# Editing a nanobody against a heavy-metal-associated domain

Our target was a heavy-metal-associated domain-containing protein from a Chloroflexota bacterium. The site combined one face of a helix with the exposed edge of a neighboring strand, bordered by several acidic side chains.

The target sequence: MAATSTLTRTAPDISCEHCANAITGALTAIDGVAAVSVDVDEKRVDVEYDAAATTDEQIDAVLEEEGYPPLR

The starting binder, a nanobody: EVQLLESGGGEVQPGGSLRLSCAASGFKLILFESSWYRQAPGKQREWVSTINPEGTPFYAESVKGRFTISRDNAKNTLYLQMSSLRAEDTAVYYCATFTQDSESGRYTVRVAYWGQGTLVTVKP

Numbering runs sequentially along each chain and follows no antibody scheme. Nothing was measured in a lab: the structures were predicted, and each effect was judged from the model's interface score.

Let's get oriented. At the start, the binder's CDR3 lay along the strand edge, with Tyr107, Val109 and Val111 making backbone hydrogen bonds to target Val38, Val36 and Ala34. Framework residues Tyr37 and Trp47, together with Phe58 of CDR2, covered the target's helix. A script chose the edits, applying each round to the current lead, the best design so far.

## Round 1: Y107L

We began in CDR3 with Y107L, which was superior by the score. Tyrosine had rested against target Thr24. Leucine kept that contact and the backbone bond to target Val38, and also reached Ala20 and Asn21 on the helix. Nearby, binder Gly105 gained a backbone bond to target Val40. The smaller, branched side chain probably fitted the helix more closely, and this became the current lead.

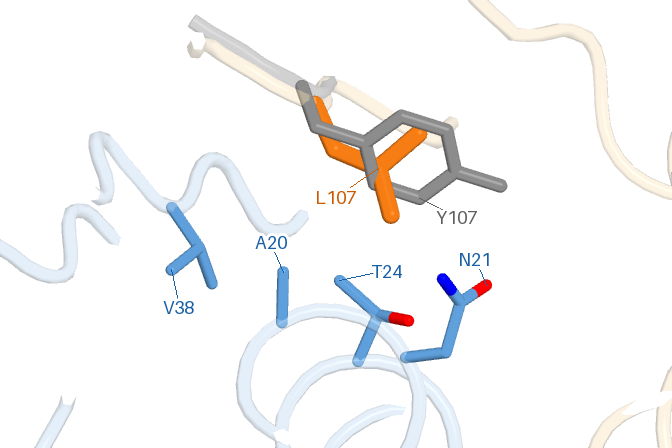
Y107L, with the old side chain in gray, the new one in orange, and target Ala20, Asn21, Thr24 and Val38 in blue. Each close-up shows one of several predicted models, with close polar atoms joined by dashes; the text counts only contacts that most of the models share.

## Round 2: F58Y

F58Y, in CDR2, scored about level with the current lead. There, phenylalanine lay against target Glu17, His18 and Asn21; tyrosine retained the latter two. The added hydroxyl brought no evident benefit, so phenylalanine stayed.

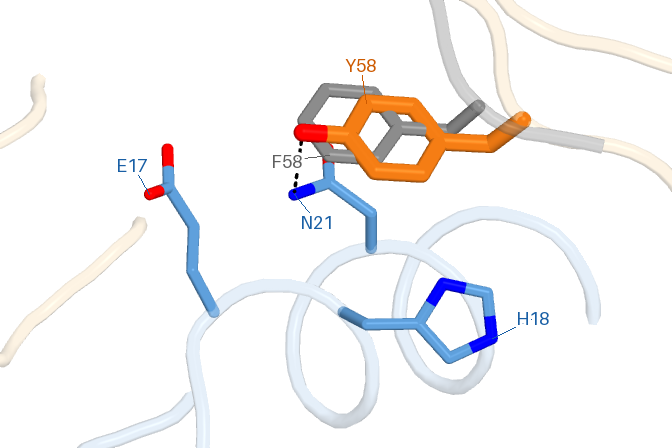
F58Y beside target Glu17, His18 and Asn21.

## Round 3: G105K+V109Y

The CDR3 pair G105K+V109Y was far inferior by the score and was dropped. Both positions kept their backbone bonds, lysine added a salt bridge to target Asp41, and tyrosine still met target Thr24. But binder Leu107 lost its contacts with target Ala20, Asn21 and Thr24. The bulky tyrosine may have displaced it, although this round alone could not separate the edits.

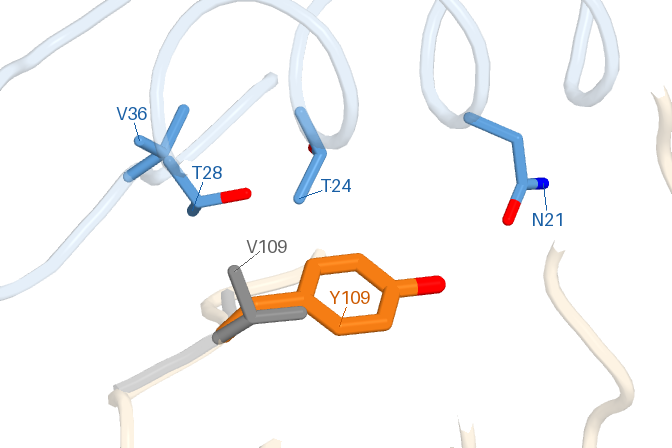
V109Y with target Asn21, Thr24, Thr28 and Val36.

## Round 4: E33Y+V109M

Next came E33Y+V109M, inferior by the score and also discarded. Binder position 33, in CDR1, only grazed the target with either residue. Methionine preserved valine's contacts with target Thr24 and Val36, yet binder Leu107 lost target Ala20 and Asn21. In the framework, Tyr37 lost its packing against target Thr28, while Arg45 gained contact with target Ala29. Crowding by methionine was plausible, but unproven.

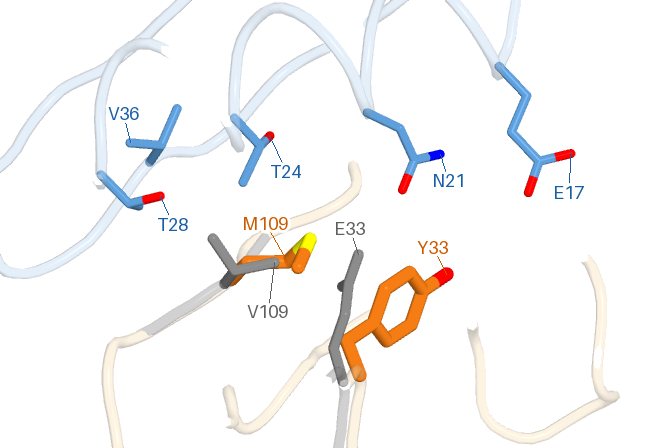
E33Y+V109M among target Glu17, Asn21, Thr24, Thr28 and Val36.

## Round 5: R106Y+V111F

R106Y+V111F, both in CDR3, proved far inferior by the score. In the current lead, Arg106 formed a hydrogen bond to target Ser37, touched Asp39 and made a salt bridge with Asp46, while binder Val111 sat against target Ala34. The variant could not be placed reliably, so we had no new contacts to explain the result. Neither edit survived.

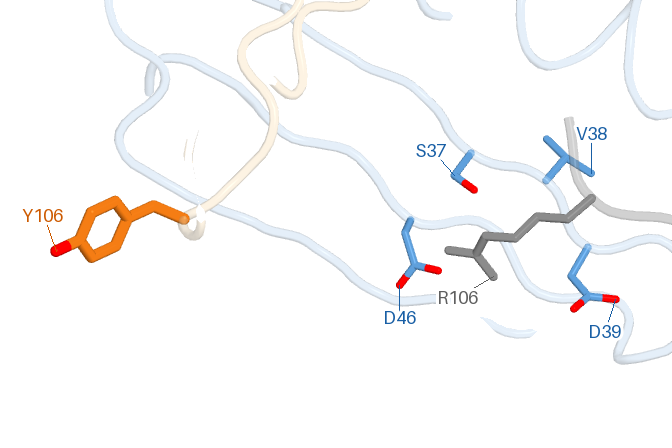
R106Y, laid onto the earlier design's pose, with target Ser37, Val38, Asp39 and Asp46.

## Round 6: G105K

On its own, G105K left the score essentially unchanged and was not kept. Lysine retained glycine's backbone bond to target Val40 and again paired with target Asp41, so an extra salt bridge was no guarantee of progress. Now think back to round 3: with lysine harmless alone, the large drop there pointed to V109Y.

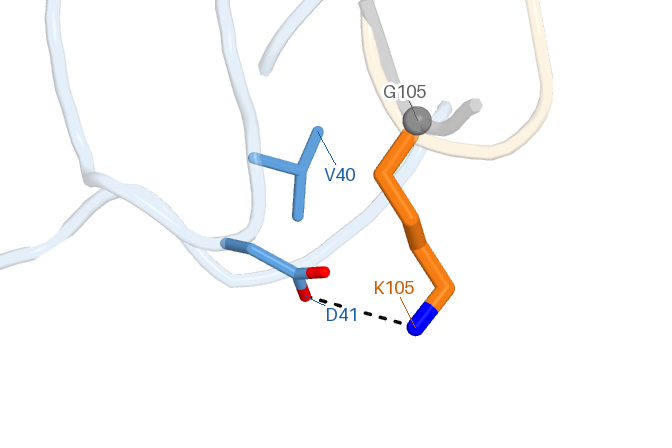
G105K next to target Val40 and Asp41.

## Round 7: F58Q

By the score, F58Q was inferior, and the current lead stood. Glutamine held none of phenylalanine's contacts with target Glu17, His18 and Asn21. Binder Trp47 also lost target Ala22, and packing against target Thr28 passed from binder Tyr37 to Val109 and Val111. That suggested the ring had helped seat the nanobody on the helix.

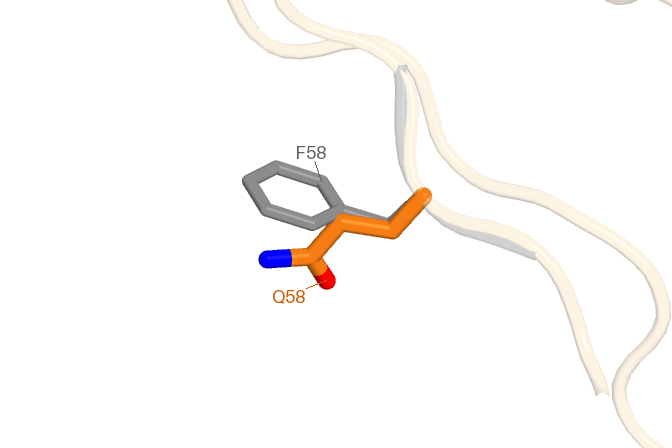
F58Q, with the old binder laid onto the new pose and no target residue near enough to draw.

## Round 8: F58L+L107N

F58L+L107N came out far inferior by the score and was set aside. Leucine at binder position 58 made no lasting contact. Asparagine at 107 kept the backbone bond to target Val38 but gave up the helix. Binder Trp47 and Phe98 lost helix contacts too, though Val111 gained one. Disturbing two nonpolar contact points probably cost the design, in shares we could not assign.

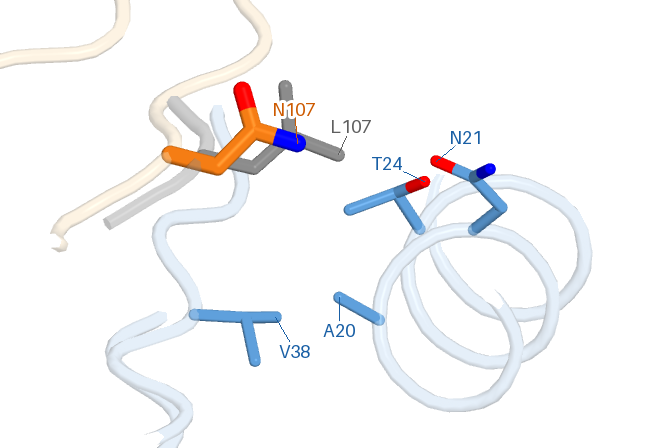
L107N with target Ala20, Asn21, Thr24 and Val38.

## Round 9: T50N+R106Q

With T50N+R106Q, the design was inferior by the score. Position 50, in CDR2, merely brushed target Asn21 before and after. Glutamine at binder position 106 kept the contacts with target Ser37 and Asp39 but, being neutral, lost the salt bridge to Asp46. Binder Phe58 and Leu107 also shed some helix contact. The missing charge was a reasonable suspect, though not isolated, and neither edit went forward.

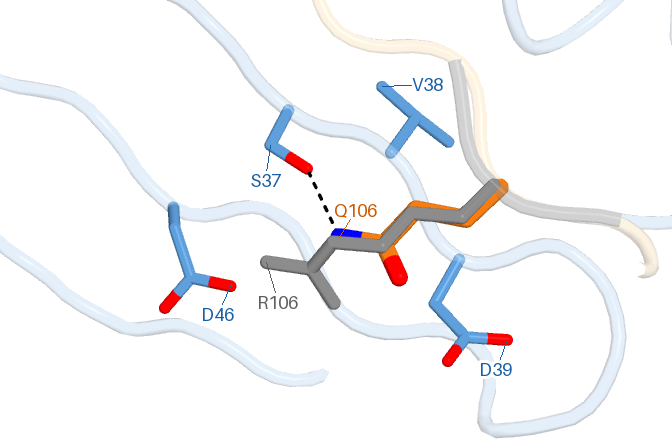
R106Q facing target Ser37, Val38, Asp39 and Asp46.

## Round 10: P53R

P53R, in CDR2, was superior by the score and joined Y107L in the current lead. Neither proline nor arginine touched the target consistently, so the contacts did not explain the gain. Altered loop flexibility or a positive charge near an acidic target might have contributed.

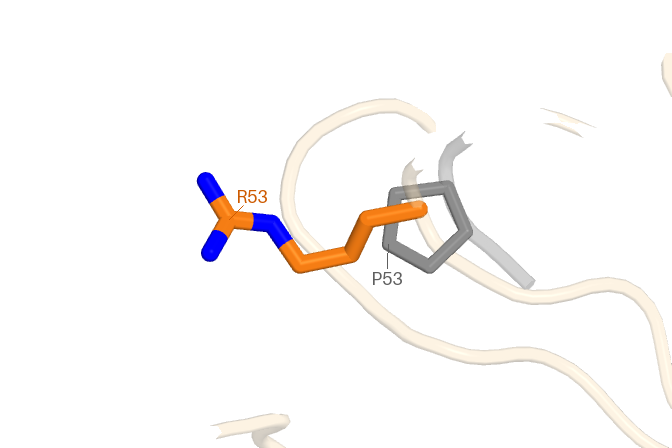
P53R, with no target residue close enough to show.

## Round 11: N52Y+F58H

The CDR2 pair N52Y+F58H was far inferior by the score and was dropped. Binder Asn52 had skimmed target Glu17, and Phe58 had covered that end of the helix; neither replacement held a contact. Binder Trp47 lost target Ala22, and Val111 replaced Phe98 against target Thr28. Histidine's smaller, more polar ring may have been a poor substitute, though N52Y could have contributed.

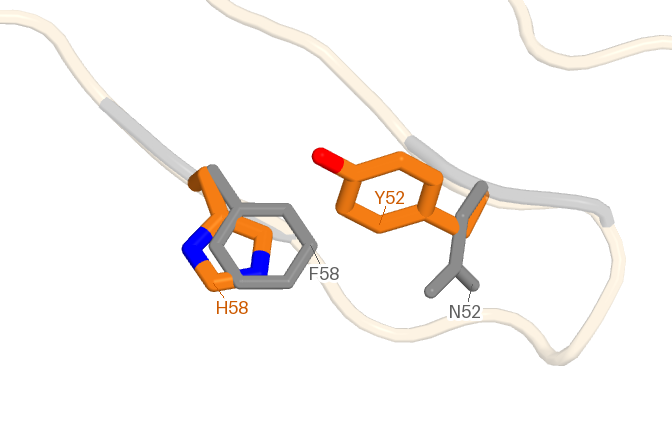
N52Y+F58H, with the old binder laid onto the new pose and no target residue within drawing range.

## Round 12: F58M+R110Q

F58M+R110Q gave a design far inferior by the score, leaving the current lead in place. Of phenylalanine's target partners, methionine kept only Asn21, and binder Trp47 again lost target Ala22. In CDR3, glutamine still touched target Ala35 but lacked arginine's salt bridge to Glu48. Either loss could have mattered.

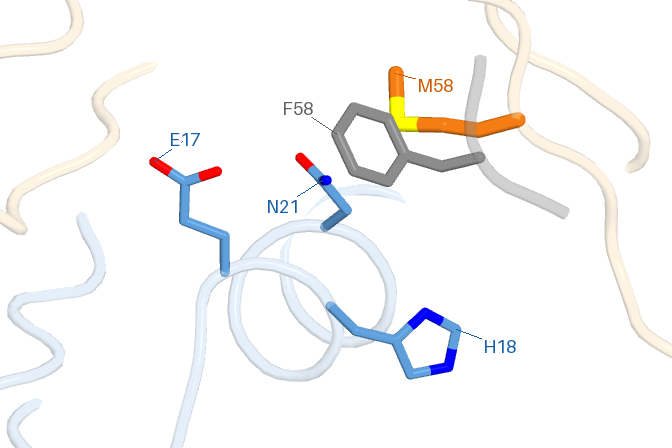
F58M alongside target Glu17, His18 and Asn21.

## Round 13: P57T

P57T made no appreciable difference to the score and was not retained. Although it sat next to binder Phe58, this CDR2 position had no persistent target contact as proline or threonine.

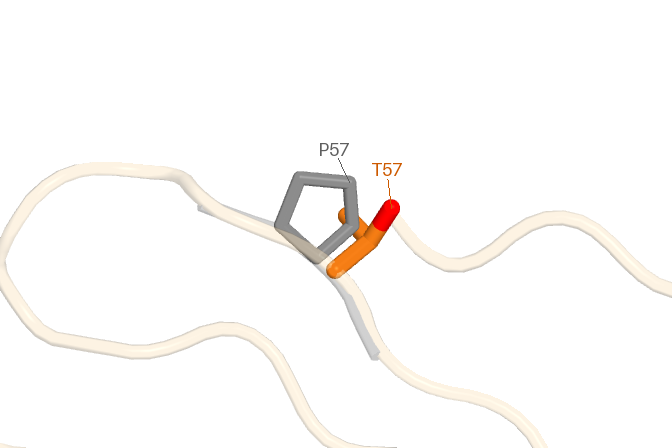
P57T, with no target residue near enough to appear.

## Round 14: F58R+R106K

Then came F58R+R106K, which was inferior by the score and went no further. Arginine at binder position 58 only grazed target Asn21, and the helix contacts rearranged, with binder Trp47 and Phe98 losing partners. Lysine at 106 still touched target Asp39 but lost arginine's hydrogen bond to Ser37 and its salt bridges, which by now involved both Asp39 and Asp46. Charge alone apparently did not reproduce that network, although the drop could have come from either edit.

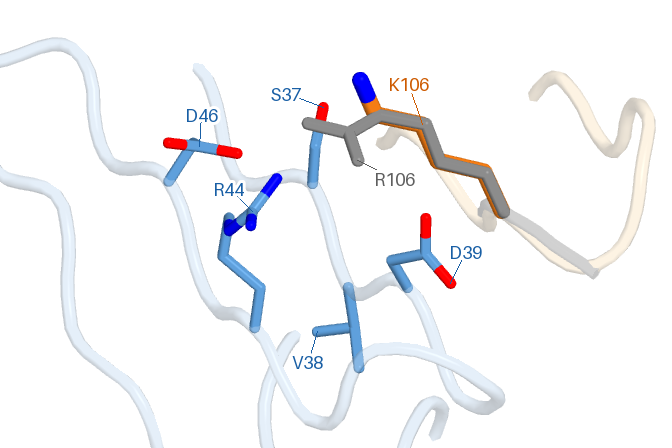
R106K with target Ser37, Val38, Asp39, Arg44 and Asp46.

## Round 15: F58Y

F58Y returned, now alongside binder Arg53, and roughly tied with the current lead by the score. Again tyrosine kept target His18 and Asn21 while losing Glu17. Its six-membered ring seemed sufficient, but phenylalanine remained.

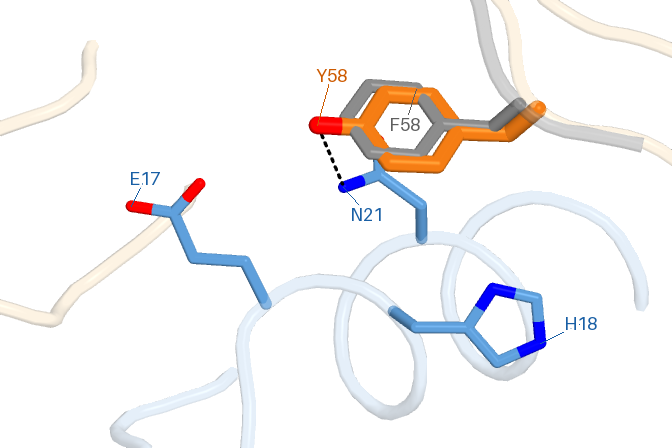
F58Y near target Glu17, His18 and Asn21.

## Round 16: S102K+G105S

S102K+G105S, both in CDR3, was superior by the score and became the current lead. Binder Ser102 had lacked a regular partner, whereas lysine reached target Glu17 to form a salt bridge. Serine at 105 kept the backbone bond to target Val40, adding a hydrogen bond to Asp39 and contact with Asp41. Both looked suited to the site's acidic border, and neither could claim the gain alone.

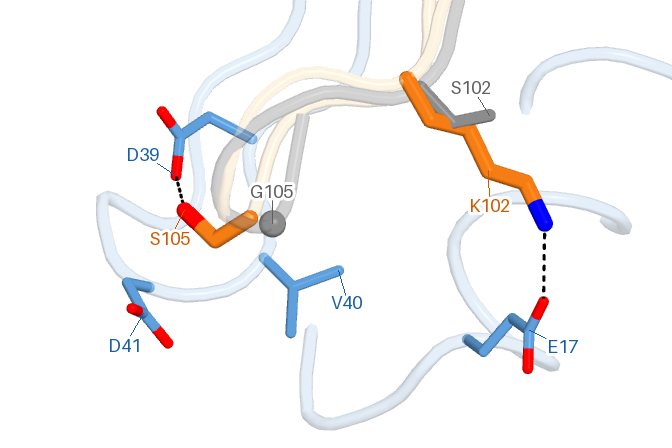
S102K+G105S with target Glu17, Asp39, Val40 and Asp41.

## Round 17: V109W

The single edit V109W was far inferior by the score and was rejected. Tryptophan kept valine's contacts with target Thr24 and Val36 and reached Ala20, but binder Leu107 lost that same alanine. Notice the echo of rounds 3 and 4: larger residues here seemed to compete with Leu107 for space.

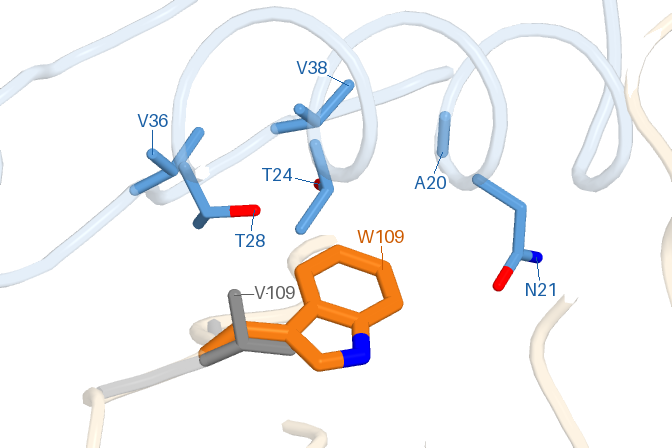
V109W among target Ala20, Asn21, Thr24, Thr28, Val36 and Val38.

## Round 18: F32Y

F32Y, in CDR1, was comparable to the current lead by the score and was not adopted. Neither ring engaged the target steadily, so the hydroxyl presumably had little to act on.

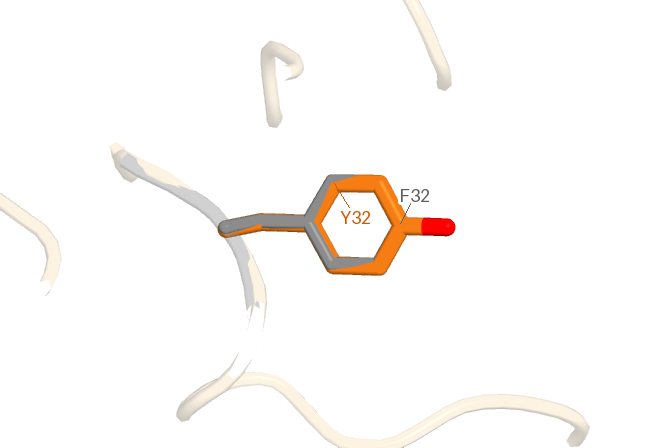
F32Y, with no target residue close enough to draw.

## What the predictions favor

The best design carried P53R+S102K+G105S+Y107L. It was far superior to the start by the score, with a confidently predicted interface.

Its sequence: EVQLLESGGGEVQPGGSLRLSCAASGFKLILFESSWYRQAPGKQREWVSTINREGTPFYAESVKGRFTISRDNAKNTLYLQMSSLRAEDTAVYYCATFTQDKESSRLTVRVAYWGQGTLVTVKP

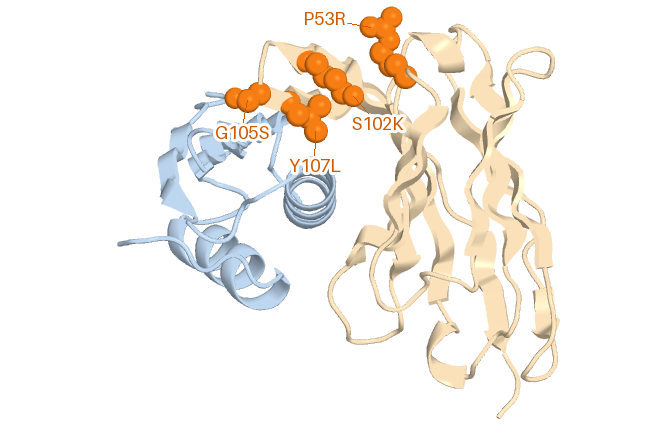
The whole final complex, with the target in pale blue, the binder in pale orange and side chains that differ from the start as orange spheres.

So what did this target want? The predictions favored a CDR3 paired with the target's strand edge through the backbones of binder positions 105, 107, 109 and 111. Toward the helix, they favored modest nonpolar side chains: leucine at 107 and valine at 109. Binder position 58 did best with a six-membered aromatic ring, phenylalanine or tyrosine. Binder Tyr37, Trp47 and Phe98 also covered the helix, and Arg45 paired with target Asp31, though these were never varied.

Around the acidic border, the favored design offered binder Arg106 to target Asp39 and Asp46, binder Arg110 to target Glu48, and binder Lys102 to target Glu17, with a small hydrogen-bonding serine at 105. Those preferences rested on paired edits, and the benefit of binder Arg53 remained unexplained.

The predictions argued against enlarging binder position 109, giving up the six-membered ring at 58 and, more tentatively, replacing the arginines at 106 and 110. Whenever an edit adds a modelled contact, check what its neighbors lost.